User: A histidine sits on one helix of the target site, close to a stretch of nonpolar side chains. How does my 75-residue minibinder meet it? The target is a sigma-70 family RNA polymerase sigma factor from Cyanophyceae.

Target: MLSIPTFPEAECEILQSLAGYSDRELVSLHQQHPEQGKFFTALFCRYGAIVHSVVQHAVESQLQADYLFAIAWRQIFGELRQVKLAAAPEATNWQNWLMDITGNTIERIEVPAPAQIRYALNAAPPPLWCYLELALDRVPPLSRLVVVMTQSLKWNEQRISAYLQGEGQTIPAAEIPAYLTEGYQQLEAAVPDDIREIYLAK

Starting binder: KTREERFKLGYKLTKLFAELGGKTEEQIKFALDLFEKLFKQADVYTEEEVRQLLKENGFSEDDFQLFMKIYKIFA

Here is the predicted structure of the unmutated complex.
């Protein structure tokens, strides 16, 4: 039996303050407040164990289960803005919708072999991943590329500058740190304040 | 997945969904007992009998659909 993750963010004051909200209320608030991540994160904490239990049925390794779990929540996140839930019984309608999205993700997604998976659940919890990905779209394209090449590819300034020159962007290696700094500042500013407090505060 | 692992996962999901759906302790116990009976002997009830049993115990049609999704995944 694969392990089901714990969600320590559920204990933070922000999410504890939402304990009395219904699932339907949280969905509605999420849709109305795109600059706030706490409503989606509350739903994630409520249903995380359930979604993980469903996806681990479809795969054999912990890495694959965690990966598919994260992809399922990214799909839920992307579709949640447009969903219209029936008024009653509201909890059950949301639960059926959640199961349908999770099942569709399992059927559609080709899960990589465990050796190819670099995703770590505790380093990039799905709500943080969802909002970081959304925030990256708001960073200017050049700064975004510099951030991605630094973080994902581990390229130094010289290699980044050479790559950009090949793409038609003449930026000296000495200027790359400024683009990186600007990229991180804009990324952090584009992540909702509550998401930063939940996942990035020290 | 072994049959024991499938039962444990399906049973756990039935419990978690019922708890999150605000079901009473009696309703939770009923749903878990029903899941176990169906898992042990798939033909003990027809699908319509399951719907009626759940309805008689305060479960909605949406509850029935969810129960059957869980059962069909793991059984």
């Amino acid at each position: 039996m694969l392990s089901i993750p714990t969600f320590p963010e559920a204990e933070c004051e922000i999410l504890q303050s939402l304990a009395g909200y219904s699932d339907r209320e949280l969905v509605s608030l999420h849709q109305q407040h795109p600059e706030q991540g706490k409503f989606f994160t509350a739903l994630f904490c409520r249903y995380g164990a359930i979604v993980h239990s469903v996806v681990q049925h479809a795969v054999e390794s912990q890495l694959q289960a965690d990966y598919l779990f994260a992809i399922a929540w990214r799909q839920i996140f992307g579709e949640l803005r447009q969903v219209k839930l029936a008024a009653a019984p509201e909890a059950t309608n949301w639960q059926n919708w959640l199961m349908d999205i999770t099942g569709n993700t399992i059927e559609r997604i080709e899960v990589p072999a465990p050796a190819q998976i670099r995703y770590a659940l505790n380093a990039a919890p799905p709500p943080l991943w969802c909002y970081l990905e959304l925030a990256l779209d708001r960073v200017p394209p050049l700064s975004r590329l510099v951030v991605v090449m630094t973080q994902s590819l581990k390229w130094n300034e010289q290699r980044i500058s050479a790559y950009l020159q090949g793409e038609g962007q003449t930026i000296p290696a000495a200027e790359i740190p400024a683009y990186l700094t600007e990229g991180y500042q804009q990324l952090e500013a584009a992540v909702p304040d509550d998401i930063r407090e939940i996942y990035l505060a020290k | 997945k072994t049959r024991e692992e499938r039962f444990k996962l399906g049973y756990k999901l039935t419990k978690l969904f019922a708890e999150l759906g605000g079901k009473t302790e009696e309703q939770i116990k009923f749903a878990l007992d029903l899941f176990e009976k169906l898992f042990k002997q798939a033909d003990v009830y027809t699908e319509e009998e399951v719907r009626q049993l759940l309805k008689e115990n305060g479960f909605s049609e949406d509850d029935f659909q969810l129960f059957m999704k869980i059962y069909k995944i793991f059984a």

Expert: All structures and outcomes here are computed, and no experiment confirms them. That histidine is the target's His57, and binder residues Lys1, Arg6, Ile73 and Phe74 gather around it. Binder helix 1 runs across the target's Tyr47, Ile50 and Val54, while binder helix 4 meets its Gln95, Asn96 and Asp100. Each variant makes one change to the template, meaning the best binder so far, initially your starting sequence.

User: What does Leu16→Phe do in binder helix 1?

Expert: It is computed to be strongly unfavorable. Leu16 rests against the target's Ile50, and with phenylalanine the binder cannot be placed reliably. The rigid ring probably needs more room than this spot offers, so the template keeps leucine.

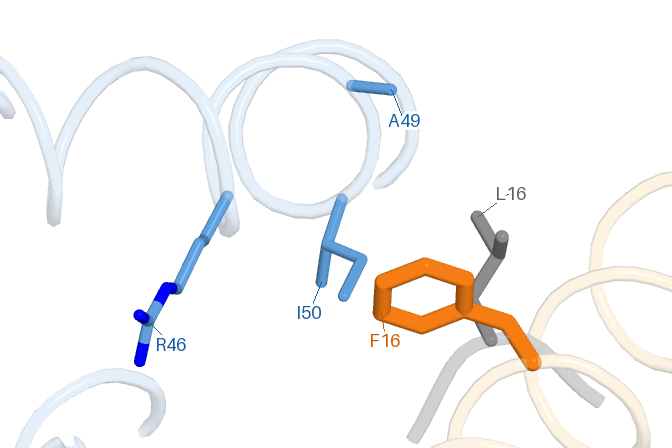
Leu16→Phe near target Arg46, Ala49 and Ile50, with the old side chain gray, the new one orange and target residues blue. Here and below, any dashes link polar atoms that lie close in one sampled model; some don't hold up in repeat predictions, and the text doesn't count them.

User: And Asp62→Glu, in helix 4?

Expert: The predicted result is about the same, and Asp62 stays. The longer acid trades contact with the target's Asn93 for Thr92 and keeps a backbone hydrogen bond to Asn96. Binder Leu66 also reaches Thr92, but the glutamate lies near the target's Glu90, where repulsion may cancel any gain.

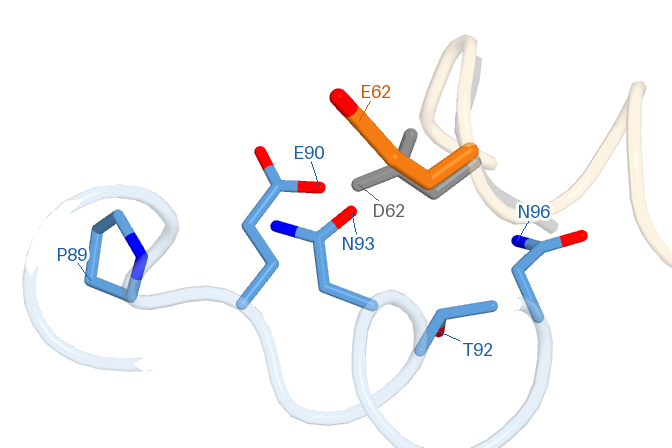
Asp62→Glu with target Pro89, Glu90, Thr92, Asn93 and Asn96.

User: How about Ile73→Phe, farther along that helix?

Expert: This change is computed to be strongly favorable, and it enters the template. Ile73 touches the target's His57 and makes a backbone hydrogen bond to it. Phe73 keeps both interactions and extends to Val54, Met99 and Ile106, suggesting that the ring fills a nonpolar hollow that isoleucine leaves open. Elsewhere, binder Asp63 and Leu66 gain contact with target Thr92, while binder Phe17 loses Met99.

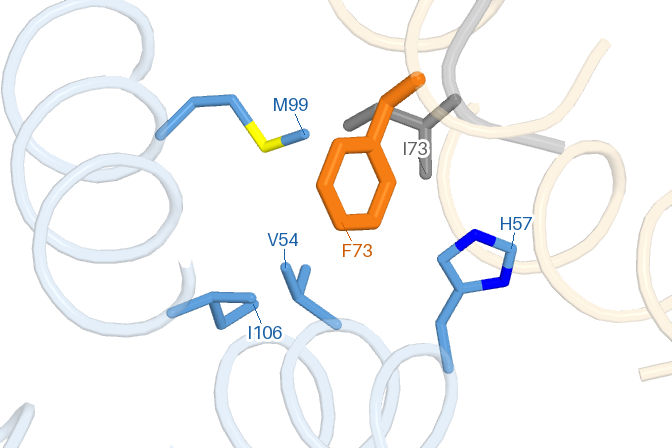
Ile73→Phe among target Val54, His57, Met99 and Ile106.

User: What about Ile70→Tyr, one helical turn away?

Expert: The variant is computed to be unfavorable by a wide margin. Ile70 only grazes the target's Met99, yet tyrosine leaves the complex without a dependable arrangement. Light contact need not mean spare room: the larger, polar-tipped ring may crowd the interface or the binder's own helices.

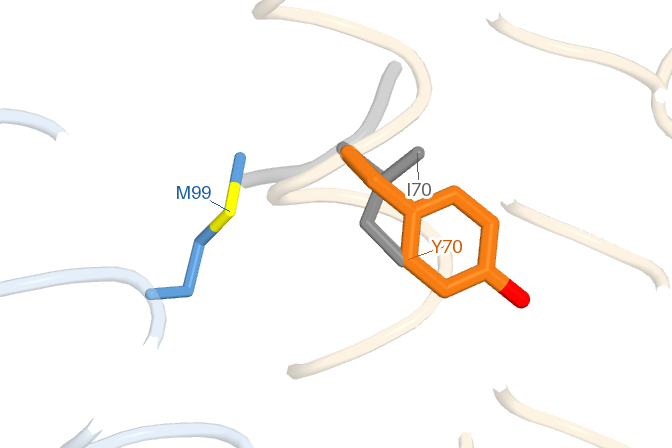
Ile70→Tyr beside target Met99.

User: Back in helix 1, how does Arg6→Phe fare?

Expert: It is computed to be highly unfavorable, so Arg6 remains. Arginine lies against the target's His57. Phenylalanine can stack with histidine in principle, but no trustworthy binding geometry emerges. Arginine's flexibility or charge may matter here.

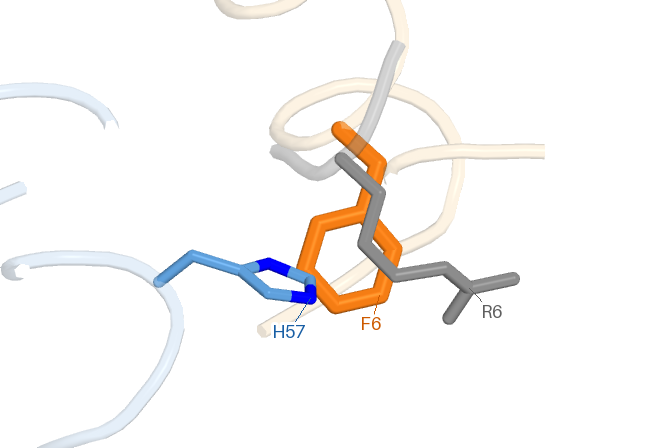
Arg6→Phe beside target His57.

User: And Lys8→Gln in the same helix?

Expert: That is computed to be favorable, and Gln8 is carried forward. Lysine hardly reaches the target's Met1, whereas glutamine settles against it. A shorter, neutral side chain may sit more comfortably at the target's amino terminus. The gain comes although binder Asp63 loses its packing against target Thr92.

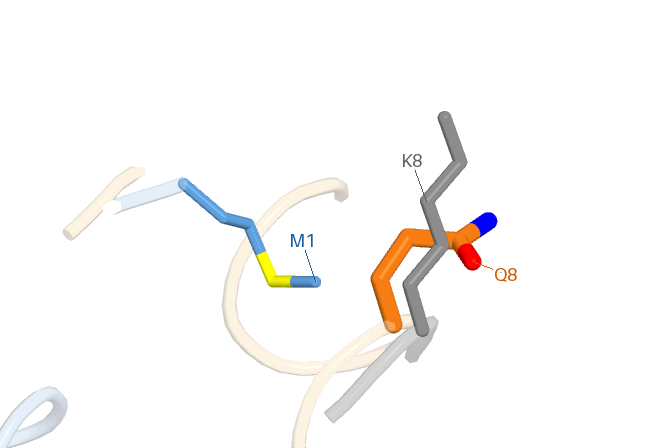
Lys8→Gln beside target Met1.

User: What happens with Leu66→Ser in helix 4?

Expert: A large unfavorable effect is computed. In the template, Leu66 nestles against the target's Gln95, Asn96 and Met99, with a backbone hydrogen bond to Asn96. The serine variant's placement is uncertain, plausibly because a small polar group cannot replace leucine's nonpolar surface.

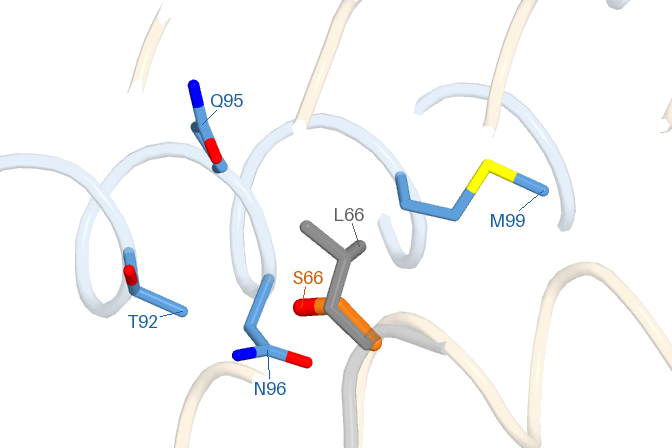
Leu66→Ser laid onto the template's pose, with target Thr92, Gln95, Asn96 and Met99.

User: What does Leu13→Trp do in helix 1?

Expert: Tryptophan is computed to be very unfavorable, and the template is unchanged. Leu13 lies against the target's Ile50, Ser53 and Val54, while the variant has no convincing docked position. The bulky indole probably cannot fit between the helices.

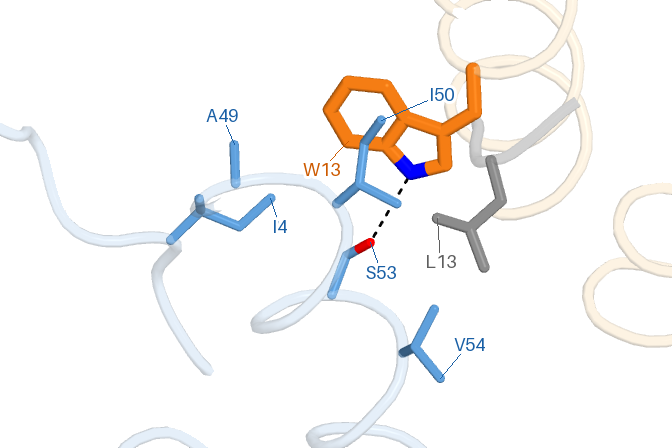
Leu13→Trp with target Ile4, Ala49, Ile50, Ser53 and Val54.

User: And Leu13→Val?

Expert: Valine is computed to be favorable and joins the template. It keeps contact with the target's Val54 but gives up Ile50 and Ser53. Meanwhile, binder Leu20 gains target Arg46, and binder Phe74 gains Val54. Together with the tryptophan result, this suggests that a compact side chain lets the surrounding surfaces settle together.

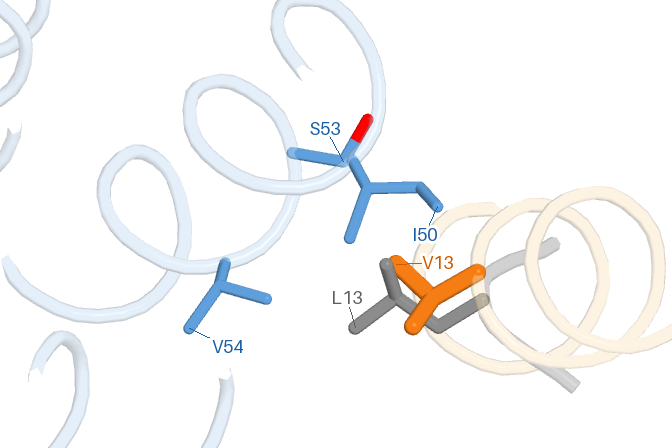
Leu13→Val with target Ile50, Ser53 and Val54.

User: How does Asp62→Phe compare with that template?

Expert: It comes out roughly level and is not kept. Asp62 now touches the target's Thr92; the ring spreads across Pro89, Ala91, Thr92 and Asn93, and the backbone hydrogen bond to Asn96 persists. The contacts do not explain why this wider coverage brings no predicted benefit.

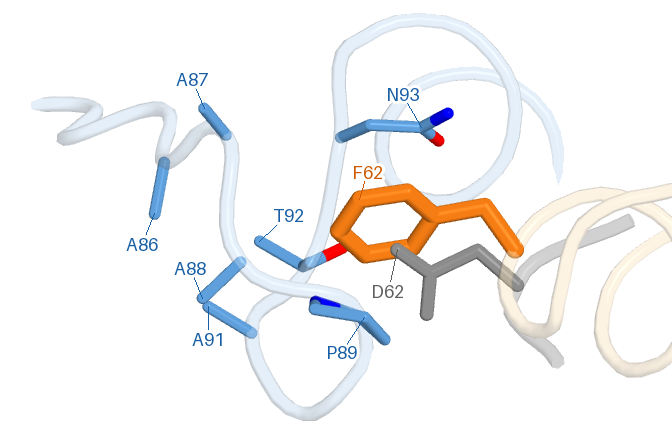
Asp62→Phe with target residues including Pro89, Ala91, Thr92 and Asn93.

User: What about Leu20→Ala in helix 1?

Expert: The change is computed to be neutral, and Leu20 stays. Leucine touches the target's Arg46 and Tyr47, whereas alanine retains only Tyr47. The extra reach appears to contribute little.

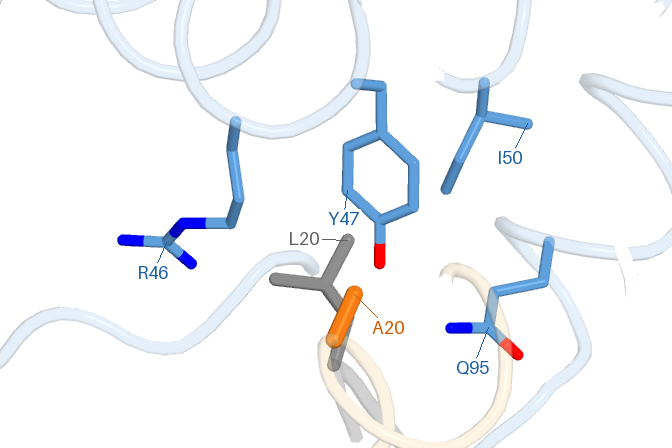
Leu20→Ala with target Arg46, Tyr47, Ile50 and Gln95.

User: And Leu20→Glu?

Expert: Again the prediction hardly moves, so the template stands. Glutamate preserves leucine's contacts with the target's Arg46 and Tyr47 but approaches the like-charged Asp23. Elsewhere, binder Lys1 gains a salt bridge to target Glu60, and binder Leu9 meets His57. These effects may offset each other, or the position may simply be tolerant.

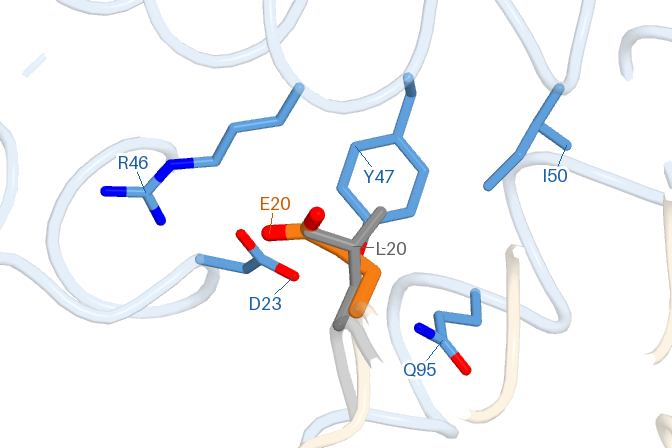
Leu20→Glu with target Asp23, Arg46, Tyr47, Ile50 and Gln95.

User: Next door, what does Gly21→Phe do?

Expert: It is computed to be strongly unfavorable. Glycine just skims the target's Ala91 and Gln95. Phenylalanine presses against Gln95, but binder Phe17 loses its backbone hydrogen bond to that residue. Binder Leu20 also loses target Arg46, and binder Lys69 its hydrogen bond to target Asn96. The added bulk seems to wedge the surfaces apart.

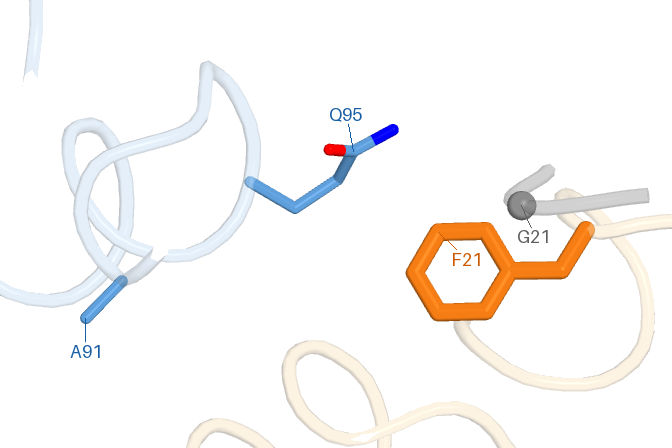
Gly21→Phe beside target Ala91 and Gln95.

User: How does Asp62→Asn fare in helix 4?

Expert: No appreciable difference is computed, and aspartate is retained. The neutral amide hydrogen-bonds to the backbone of the target's Pro89 and Ala91, and packing shifts from Thr92 to Asn93. The backbone hydrogen bond to Asn96 survives in every variant at this position, which may explain its indifference to the side chain.

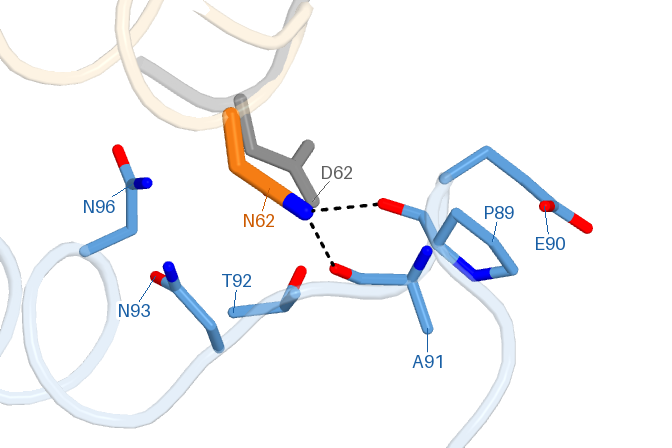
Asp62→Asn with target Pro89, Glu90, Ala91, Thr92, Asn93 and Asn96.

User: And Phe17→Leu in helix 1?

Expert: Leucine is computed to be about equivalent, so Phe17 stays. In the template, the ring touches the target's Tyr47, Ile50, Gln95 and Met99; leucine keeps Ile50 and Gln95, including the backbone hydrogen bond. Binder Ile70 picks up Met99 as binder Phe73 loses it, and binder Gln8 and Leu16 lose target Met1 and Ala49, respectively. A smaller nonpolar residue apparently suffices, with some repacking.

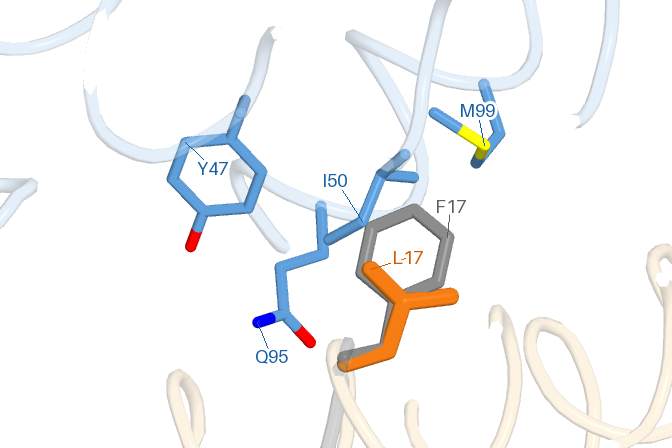
Phe17→Leu with target Tyr47, Ile50, Gln95 and Met99.

User: Which design ranks best overall?

Expert: The one combining Lys8→Gln, Leu13→Val and Ile73→Phe. It is computed to be far more favorable than the start, and its interface is predicted with confidence.

Final binder: KTREERFQLGYKVTKLFAELGGKTEEQIKFALDLFEKLFKQADVYTEEEVRQLLKENGFSEDDFQLFMKIYKFFA

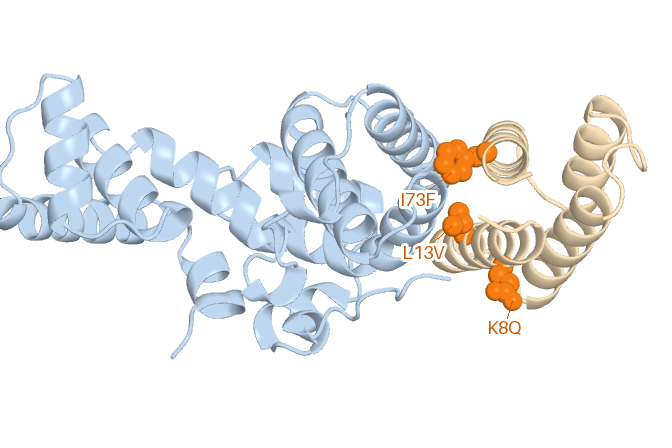
The final complex, with the target pale blue, the binder pale orange and side chains that differ from the start as orange spheres.

User: What does this target want from a binder?

Expert: The predictions favor nonpolar side chains sized to their surroundings. On the binder, that means an aromatic ring at position 73 reaching the target's Val54, His57, Met99 and Ile106, a compact valine at 13, and leucines at 16 and 66. They also favor neutral Gln8 beside target Met1 and keeping Arg6 against His57. Binder Lys69 forms a modelled salt bridge with target Asp100, though no variant tests its worth.

Binder positions 20 and 62 tolerate varied chemistry, and 17 accepts leucine or phenylalanine. The predictions argue against shrinking Leu66 to serine, and against bulky aromatic rings at binder positions 6, 13, 16, 21 and 70.